Residue Substitutions in a Minibinder Against Plancitoxin-1 from Trichinella

The target's R16 is a positively charged arginine on a helix, directly beside the aromatic F17. Around this pair the site is mostly greasy. It includes the strand running from A89 to E94, the side chains of L49, F74 and F102, and loops that carry the polar or charged residues Y5, D59, S60 and K62. A binder must therefore satisfy a few charges and exposed backbone groups while covering a good deal of hydrophobic surface.

The target is plancitoxin-1 from Trichinella, and the sequence shown may be only one domain of it. The binder is a minibinder of 65 residues. Structures and binding changes alike were computed, the changes from how favorably a structure prediction model rated each interface; nothing was measured.

Target sequence: MKFNYLDMYAKILRHRFAASIMVWAPADARSKSICRGQHKLQKITSVQLDGVQVSRGADSAKWALIDGKNTVCFTTNDYTATEKRTPGAAVCLENAGVYNAFRAAAFNVEACNN

Starting binder sequence: MSFKIFIIFGNGISVPARFDNLEEVIEPLEEIKEVDKSEEHKESIEKLEENIERTLKRIRSARRK

In silico complex, binder last:
């Protein structure tokens, strides 16, 4: 028996932590940043480590930053319409040093205008 | 360095844990995989481990430059 699952990012992580999130994962055009409401979802569009840019296409890593919680989550799902109901999981780590490192690596983030 | 870990499956089940290093997440995931009866959960845990290892390799490679 299969369970129907919720969107890993928009429904599970964002609501579980009651926080805005920034997402590094393969994404399609139908899976957009969410800028309305108290808790936003912003797509990270570029990652850079010590001056070295990591191509979206060459990196299959998937993780999300949980704003204000010093937390980084590693996930199993892309942020795509197809994967919205695909079974998956996340493991989340609360650590200021780890969070700050990943936050710094999130070089370009799709903006939510005030 | 210490941190708190939550494991969240897509059906909303979570298992809290605390660890000092990022790479220490692998052992708790393996422990859950050994006892969890859901093949779907085991597959998800394997994907998480692969994702974490890829991320660690990229961080380590960048820091050596």

The starting binder had no confidently predicted placement on the target, so its contacts could not be described. It served as the first incumbent, the design against which the next variant was compared.

Variant 1. The substitutions I5V, on the binder's first strand, and G10T, in the loop after it, were together predicted to be beneficial. In the new model, V5 rested against the target's L93. T10 touched Y5, M8 and G88, paired through its backbone with L6 and G88, and used its side chain to hydrogen-bond to the backbone of G88. Threonine has a hydroxyl group that glycine lacks, which may have helped, but the pair was not separated and the old contacts were unknown. Both substitutions were carried forward in the new incumbent.

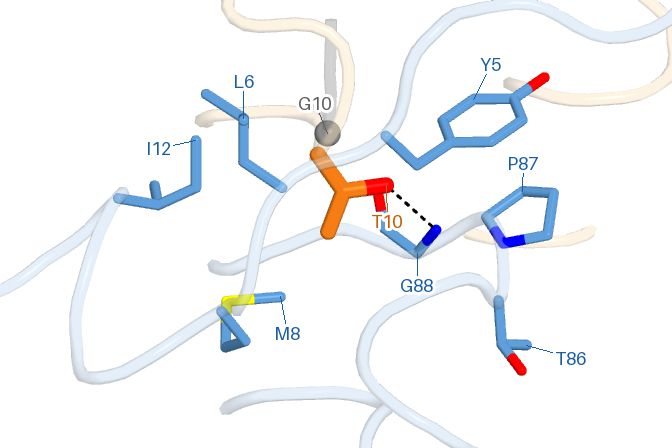
Binder substitution G10T, with the old side chain in gray, the new one in orange and target residues including Y5, L6, M8 and G88 in blue. Only one of the repeated predictions is pictured each time, with dashes for its possible hydrogen bonds; a bond that most other predictions lack is treated as absent in the text.

Variant 2. L48A and I59F, both on the binder's second helix, were introduced together and predicted to be beneficial. L48 had covered the target's T75, T76, A89, A90 and V91, whereas A48 made only slight contact with T76 and V91. I59 had touched F102; F59 kept that contact and added L49 and A105. Elsewhere, the binder's I7 lost its contact with V91, and R58 lost a hydrogen bond to the backbone of A58. The larger aromatic side chain at position 59 may have outweighed these losses, though neither substitution was tested alone. Both entered the new incumbent.

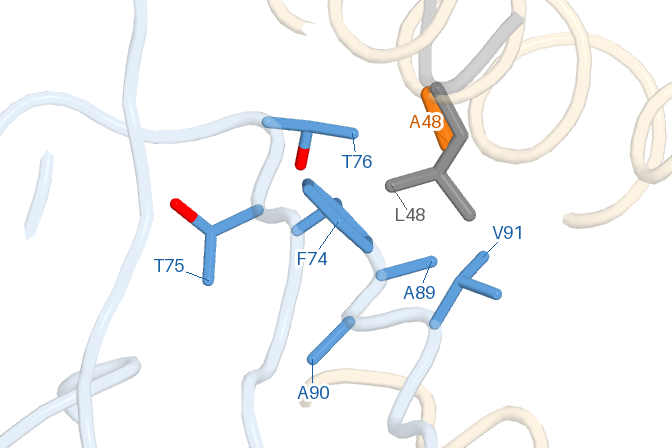
Binder substitution L48A, shown with target residues F74, T75, T76, A89, A90 and V91.

Variant 3. The next pair was F6S on the first strand and N51Q on the second helix, and the combination was predicted to be beneficial. F6 had touched the target's R16 and F17. S6 gave up both contacts but kept its backbone pairing with C92. Q51 preserved a side-chain hydrogen bond to the backbone of K62, and contact with K62 itself, but lost the bond N51 had made to the backbone of T75. Nearby, the binder's I8 gained contact with R16, and G12 gained a backbone hydrogen bond to it. These mixed changes do not clearly explain the gain. Both substitutions joined the incumbent.

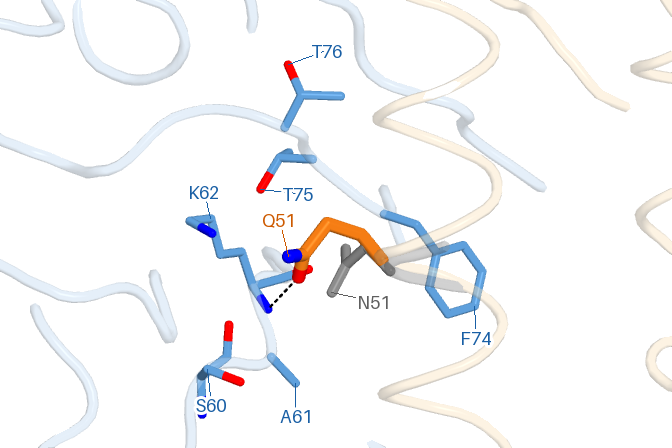
Binder substitution N51Q, shown with target residues S60, A61, K62, F74, T75 and T76.

Variant 4. Combining I7S, on the first strand, with R54N, on the second helix, was predicted to be strongly deleterious. In the incumbent, I7 lay lightly against the target's A89, A90 and V91, and R54 contacted A61. The variant had no reliable predicted placement, so no new contacts could be assigned. Polar serine is probably a poorer partner than isoleucine for those small hydrophobic residues, but the contribution of R54N remained unresolved. The incumbent was retained.

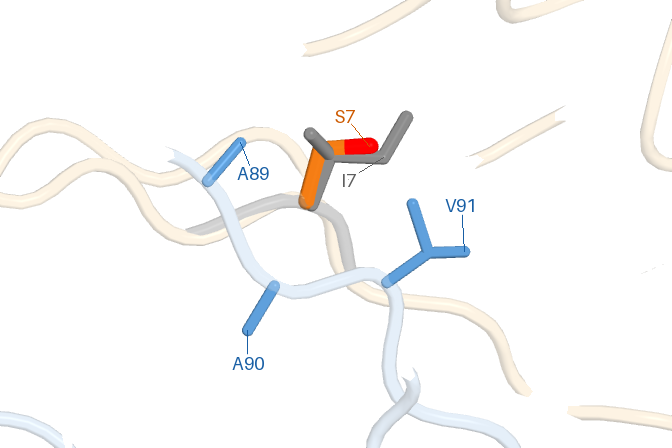
Binder substitution I7S, shown with target residues A89, A90 and V91.

Variant 5. I52E and R58D, both on the second helix, made a variant predicted to be strongly deleterious. I52 had been in contact with the target's F74 and V91, while R58 touched L49 and formed a salt bridge with D59. Neither new residue could be placed with confidence. A likely reason is misplaced negative charge, since E52 would face hydrophobic partners and D58 would meet the like-charged D59. The two effects were not isolated, and the incumbent stood.

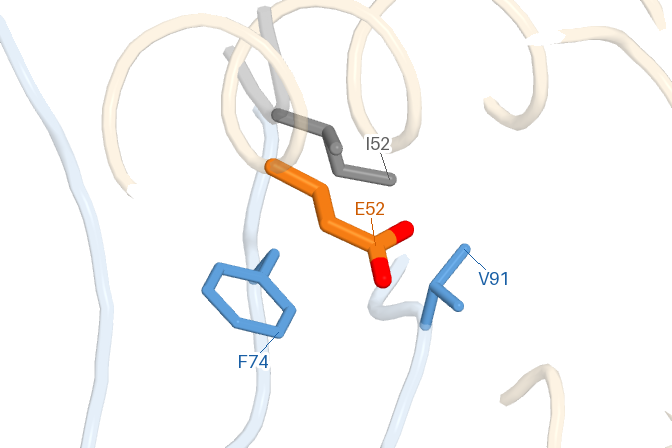
Binder substitution I52E, shown with target residues F74 and V91.

Variant 6. With R54A and R58F the second helix lost two arginines, a change predicted to be strongly deleterious. A54 no longer held the contact with the target's A61. F58 kept L49 and gained V54, but the salt bridge to D59 disappeared. An uncharged phenylalanine cannot replace that ionic interaction, which may account for part of the loss; R54A may have contributed too. Neither substitution was kept.

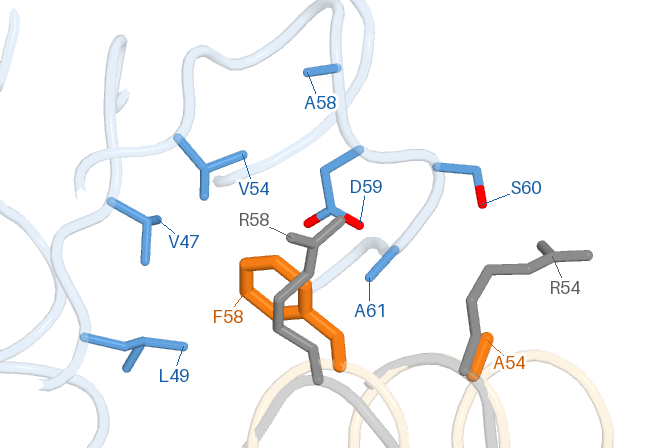
Binder substitutions R58F and R54A, shown with target residues V47, L49, V54, A58, D59, S60 and A61.

Variant 7. Three second-helix substitutions, E40D, A48E and I52L, were predicted to be strongly deleterious in combination. E40 had hydrogen-bonded to the target's Y5 and touched Y5 and P87; A48 had made light contact with T76 and V91; I52 had met F74 and V91. None of these contacts could be confirmed in the variant, whose placement was uncertain. A48E was the sharpest chemical change, putting a charge close to V91, so it is a plausible culprit, though not a proven one. The incumbent was unchanged.

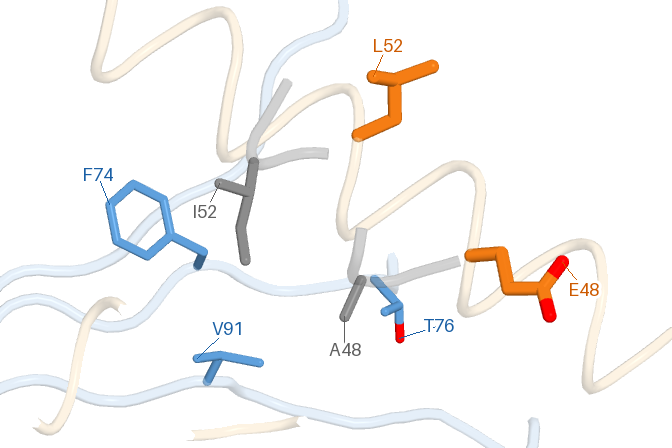
Binder substitutions A48E and I52L, with the variant laid onto the earlier design's pose and target residues F74, T76 and V91 drawn.

Variant 8. L22M, in a loop, was joined by E40N and R58M on the second helix, and the set was predicted to be strongly deleterious. M22 kept a slight contact with the target's V98 but lost L93. N40 still hydrogen-bonded to Y5, without the former packing against Y5 and P87. M58 touched L49 and D59 but, being uncharged, could not form the salt bridge, a likely handicap. The binder's I7 gained V91, while V5 lost L93 and both I8 and G12 lost their interactions with R16. The incumbent remained in place.

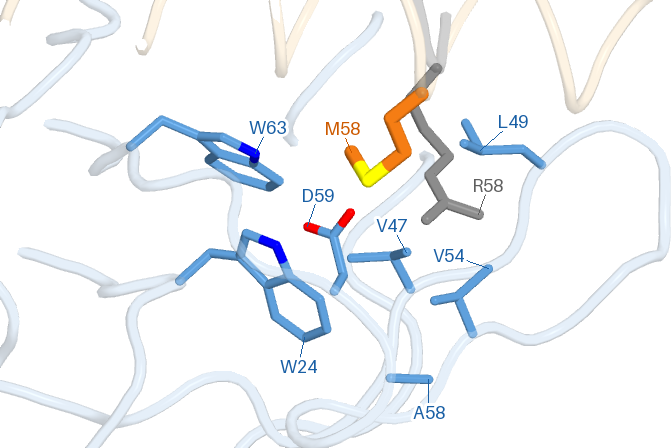
Binder substitution R58M, shown with target residues W24, V47, L49, V54, A58, D59 and W63.

Variant 9. I8W, on the first strand, and E40M, on the second helix, were predicted to be strongly deleterious as a pair. I8 had touched the target's R16 and F17; W8 reached those two plus I12 and C92, and retained the backbone pairing with A90. M40 still contacted Y5 and P87 but lost the hydrogen bond to Y5. The binder's S14 also lost its hydrogen bond to R16. More contacts at position 8 thus did not bring a better prediction, perhaps because tryptophan is too bulky there. Neither change was adopted.

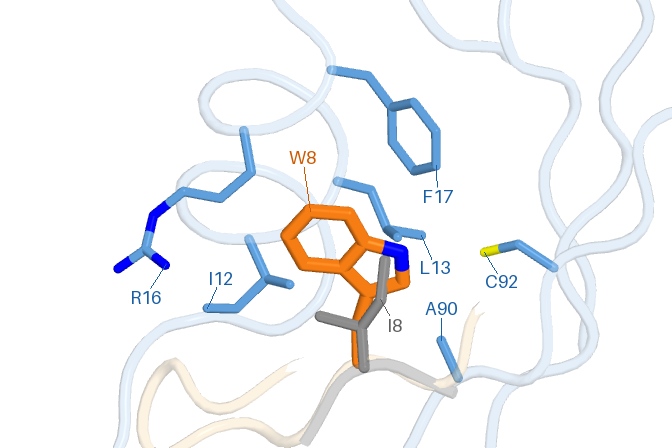
Binder substitution I8W, shown with target residues I12, L13, R16, F17, A90 and C92.

Variant 10. S6A, on the first strand, and A62N, near the end of the second helix, were predicted to be neutral together. A6 preserved the backbone pairing with the target's C92, and N62 preserved contact with L49. The binder's I7 gained V91, while I8 and G12 lost their interactions with R16. Position 6 met C92 through its backbone, which probably explains why serine and alanine could be exchanged at little cost. With no clear gain, the incumbent was kept, S6 and A62 included.

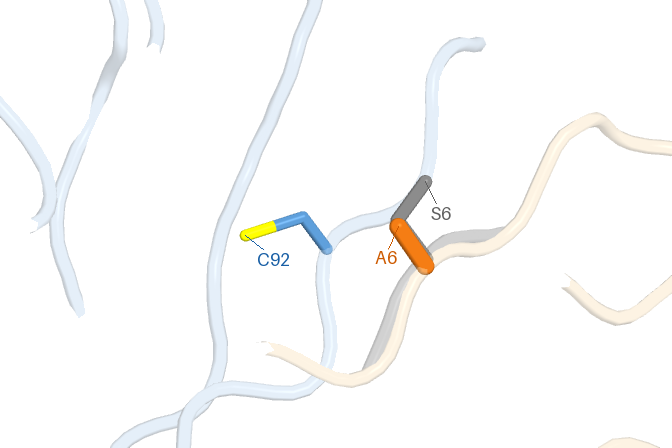
Binder substitution S6A, shown with target residue C92.

Variant 11. F3Q, on the first strand, and T10I, in the following loop, were predicted to be deleterious, though less severely than many of the earlier sets. F3 had touched the target's N95. T10 had contacted M8 and G88, paired through its backbone with L6 and G88, and hydrogen-bonded through its side chain to the backbones of T86 and G88. Neither replacement held a steady contact, and the whole binder shifted. I8 gained V91 and F9 gained R16 and F17, but K4 and S6 lost their backbone pairings with E94 and C92, and V5 lost L93. Isoleucine has no hydroxyl with which to replace threonine's side-chain hydrogen bonds, a probable factor. The incumbent was retained.

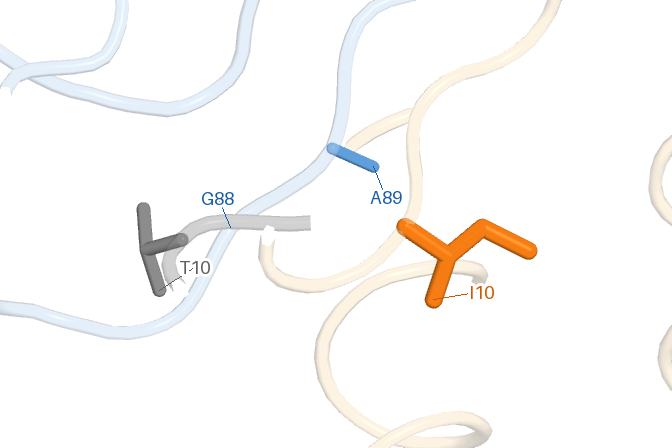
Binder substitution T10I, with the old binder laid onto the new pose and target residues G88 and A89 drawn.

Variant 12. The second-helix pair I52A and T55I was predicted to be strongly deleterious. I52 had contacted the target's F74 and V91, and T55 had touched W63, F74 and F102. The variant could not be positioned reliably, so the fate of those contacts is unknown. Alanine offers less hydrophobic surface than isoleucine, which may have weakened the hold on F74 and V91, but T55I could also have contributed. Neither substitution was carried forward.

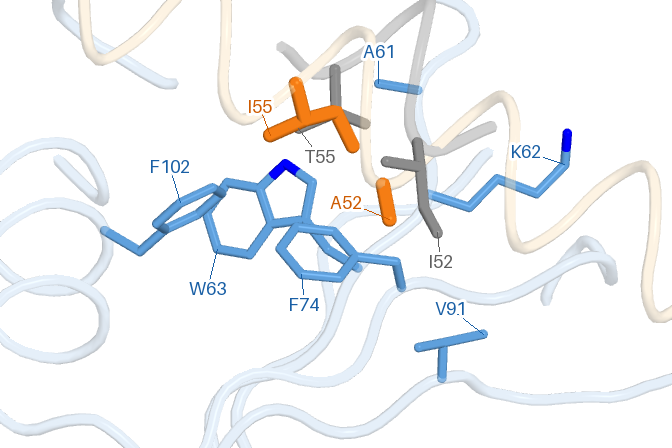
Binder substitutions T55I and I52A, shown with target residues A61, K62, W63, F74, V91 and F102.

Variant 13. I8A on the first strand, F19V on the second strand and A48E on the second helix were predicted to be strongly deleterious in combination. I8 had touched the target's R16 and F17 and paired through its backbone with A90. F19 had no steady target contact, and A48 lay only lightly against T76 and V91. The variant had no trustworthy placement. Alanine's small side chain may offer too little to F17, but the effect cannot be separated from that of A48E. The incumbent continued.

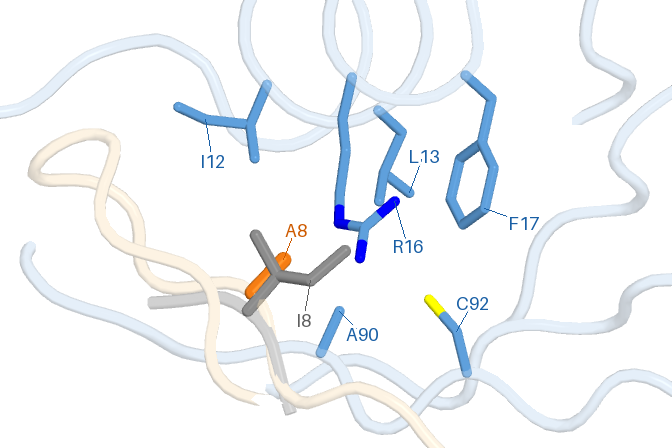
Binder substitution I8A, shown with target residues I12, L13, R16, F17, A90 and C92.

Variant 14. K4L, on the first strand, was tested with K47D and R58S on the second helix; the outcome was predicted to be strongly deleterious. K4 had paired through its backbone with the target's E94, K47 had touched T76, and R58 had contacted L49 and formed a salt bridge with D59. No replacement contacts could be assigned with confidence. Serine carries no charge to pair with D59, a likely part of the problem, though all three substitutions were confounded. None was kept.

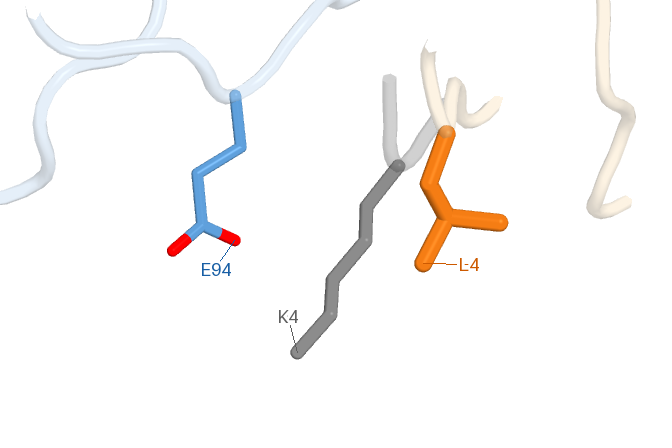
Binder substitution K4L, shown with target residue E94.

Variant 15. S6F and F9L, on the first strand, and G12H, on the second, were predicted to be strongly deleterious together. S6 had paired through its backbone with the target's C92, F9 had contacted A89, and G12 had made a backbone hydrogen bond to R16. The new binder's placement was unreliable. S6F restored the starting residue at that position, yet brought no predicted benefit in this company. Histidine is much larger than glycine and may not have been tolerated at position 12, but no single cause was isolated. The incumbent stayed.

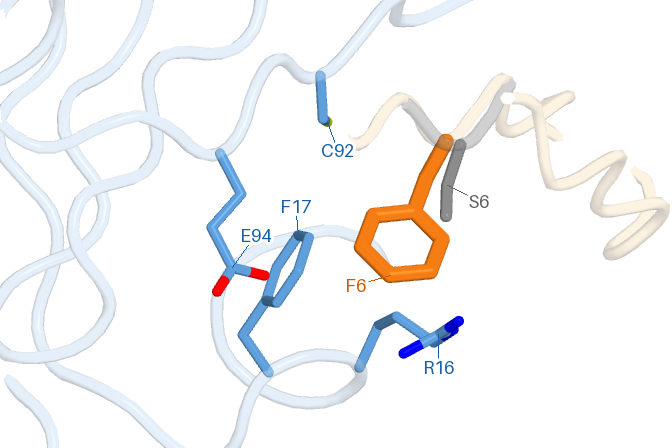
Binder substitution S6F, shown with target residues R16, F17, C92 and E94.

Variant 16. S44W, Q51N and F59H, all on the second helix, formed a set predicted to be strongly deleterious. W44 kept the target's G88 and added Y5 and P87, while the binder's E40 lost its contacts with those last two. N51 held its side-chain hydrogen bond to the backbone of K62 and gained one to T75, but lost contact with K62 itself. H59 kept F102 and lost L49 and A105. Histidine is more polar than phenylalanine and probably suits those hydrophobic neighbors less well. The incumbent was not replaced.

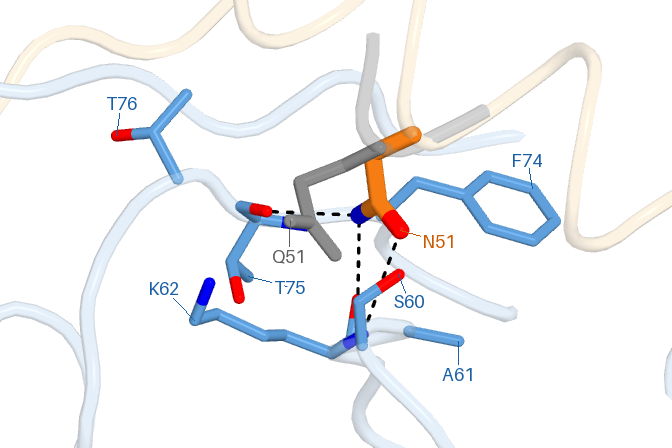
Binder substitution Q51N, shown with target residues S60, A61, K62, F74, T75 and T76.

Variant 17. S6E and I8Y, on the first strand, and T55V, on the second helix, were predicted to be strongly deleterious as a set. E6 kept the backbone pairing with the target's C92. Y8 kept R16, F17 and the backbone pairing with A90, and added I12 and C92. V55 exchanged W63 for A61 while holding F74 and F102. The binder's I7 gained V91, but F59 lost L49 and A105. As with tryptophan, the extra bulk of an aromatic residue at position 8 may have been unfavorable despite its added contacts. No substitution was retained.

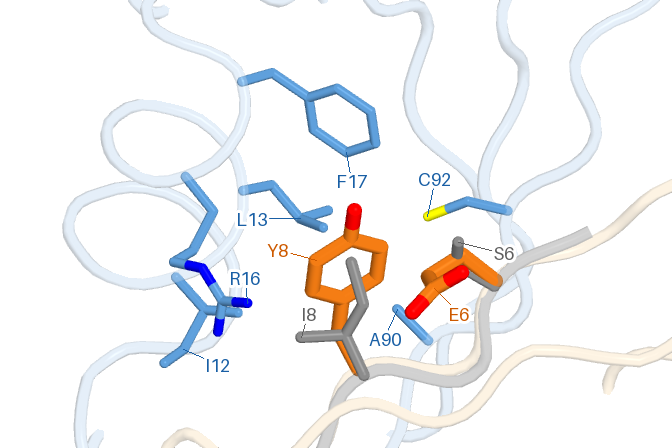
Binder substitutions I8Y and S6E, shown with target residues I12, L13, R16, F17, A90 and C92.

Variant 18. K37E, in a loop, was combined with E40G and R63I on the second helix, and this set was predicted to be strongly beneficial. Position 37 had no steady target contact before or after. G40 gave up E40's hydrogen bond to the target's Y5 and its packing against Y5 and P87. I63, by contrast, met V98, where R63 had touched nothing steadily. The binder's F19 gained V91, while V5 lost L93 and Q51 lost its contact with K62. A hydrophobic match between I63 and V98 may have contributed, but the three substitutions were not separated. All three entered the incumbent.

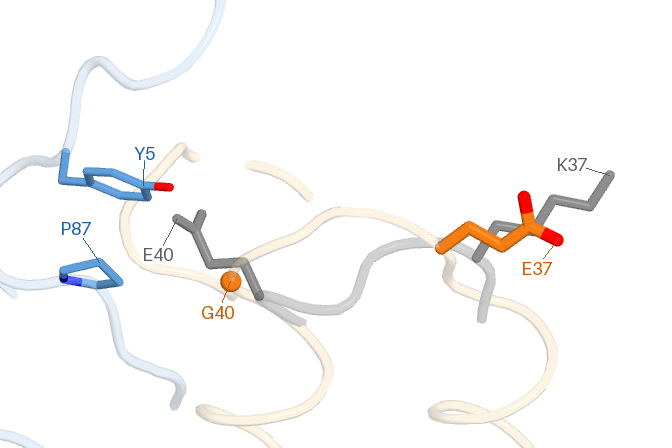
Binder substitutions E40G and K37E, shown with target residues Y5 and P87.

This last incumbent was the overall best. It carried nine substitutions: I5V, F6S, G10T, K37E, E40G, L48A, N51Q, I59F and R63I. Its interface was predicted with confidence, and its binding was predicted to be far better than that of the starting design.

Final binder sequence: MSFKVSIIFTNGISVPARFDNLEEVIEPLEEIKEVDESEGHKESIEKAEEQIERTLKRFRSAIRK

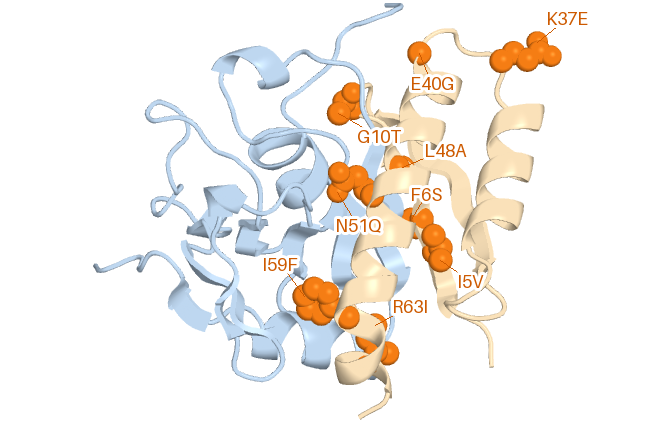
The whole final complex, with the target in pale blue, the binder in pale orange and side chains that differ from the start as orange spheres.

What this target wants from a binder, as far as the predictions show, is a strand paired with its own strand and a helix that mixes hydrophobic and polar contacts. On the binder's first strand, K4, S6 and I8 paired through their backbones with the target's E94, C92 and A90. At position 6 the predictions favored a small residue: serine and alanine were nearly interchangeable, while phenylalanine and glutamate appeared only in deleterious sets. Position 8 favored isoleucine against R16 and F17; alanine, tryptophan and tyrosine all came with strong predicted losses. In the loop, T10 suited the exposed backbone of T86 and G88, and isoleucine did not visibly replace it.

On the second helix, I52 covered F74 and V91, and F59 covered L49, F102 and A105. These positions appear to call for hydrophobic side chains of the right shape, since even I52L belonged to a deleterious set. R58 should stay positively charged to face D59: aspartate, phenylalanine, methionine and serine all accompanied strong predicted losses. T55, between F74 and F102, is best left alone, as isoleucine and valine fared no better in their sets. Q51 served the backbones of S60 and K62, and R54 hydrogen-bonded to S60. Position 48 favored a small residue, and glutamate there is best avoided. Near the helix end, I63 offered V98 a hydrophobic partner.

Two cautions apply. More contact did not guarantee a better prediction, as position 8 showed, and a lost contact was not always costly, as E40G showed. Because every variant combined substitutions, these preferences are guides to the next design, not proven effects of single residues.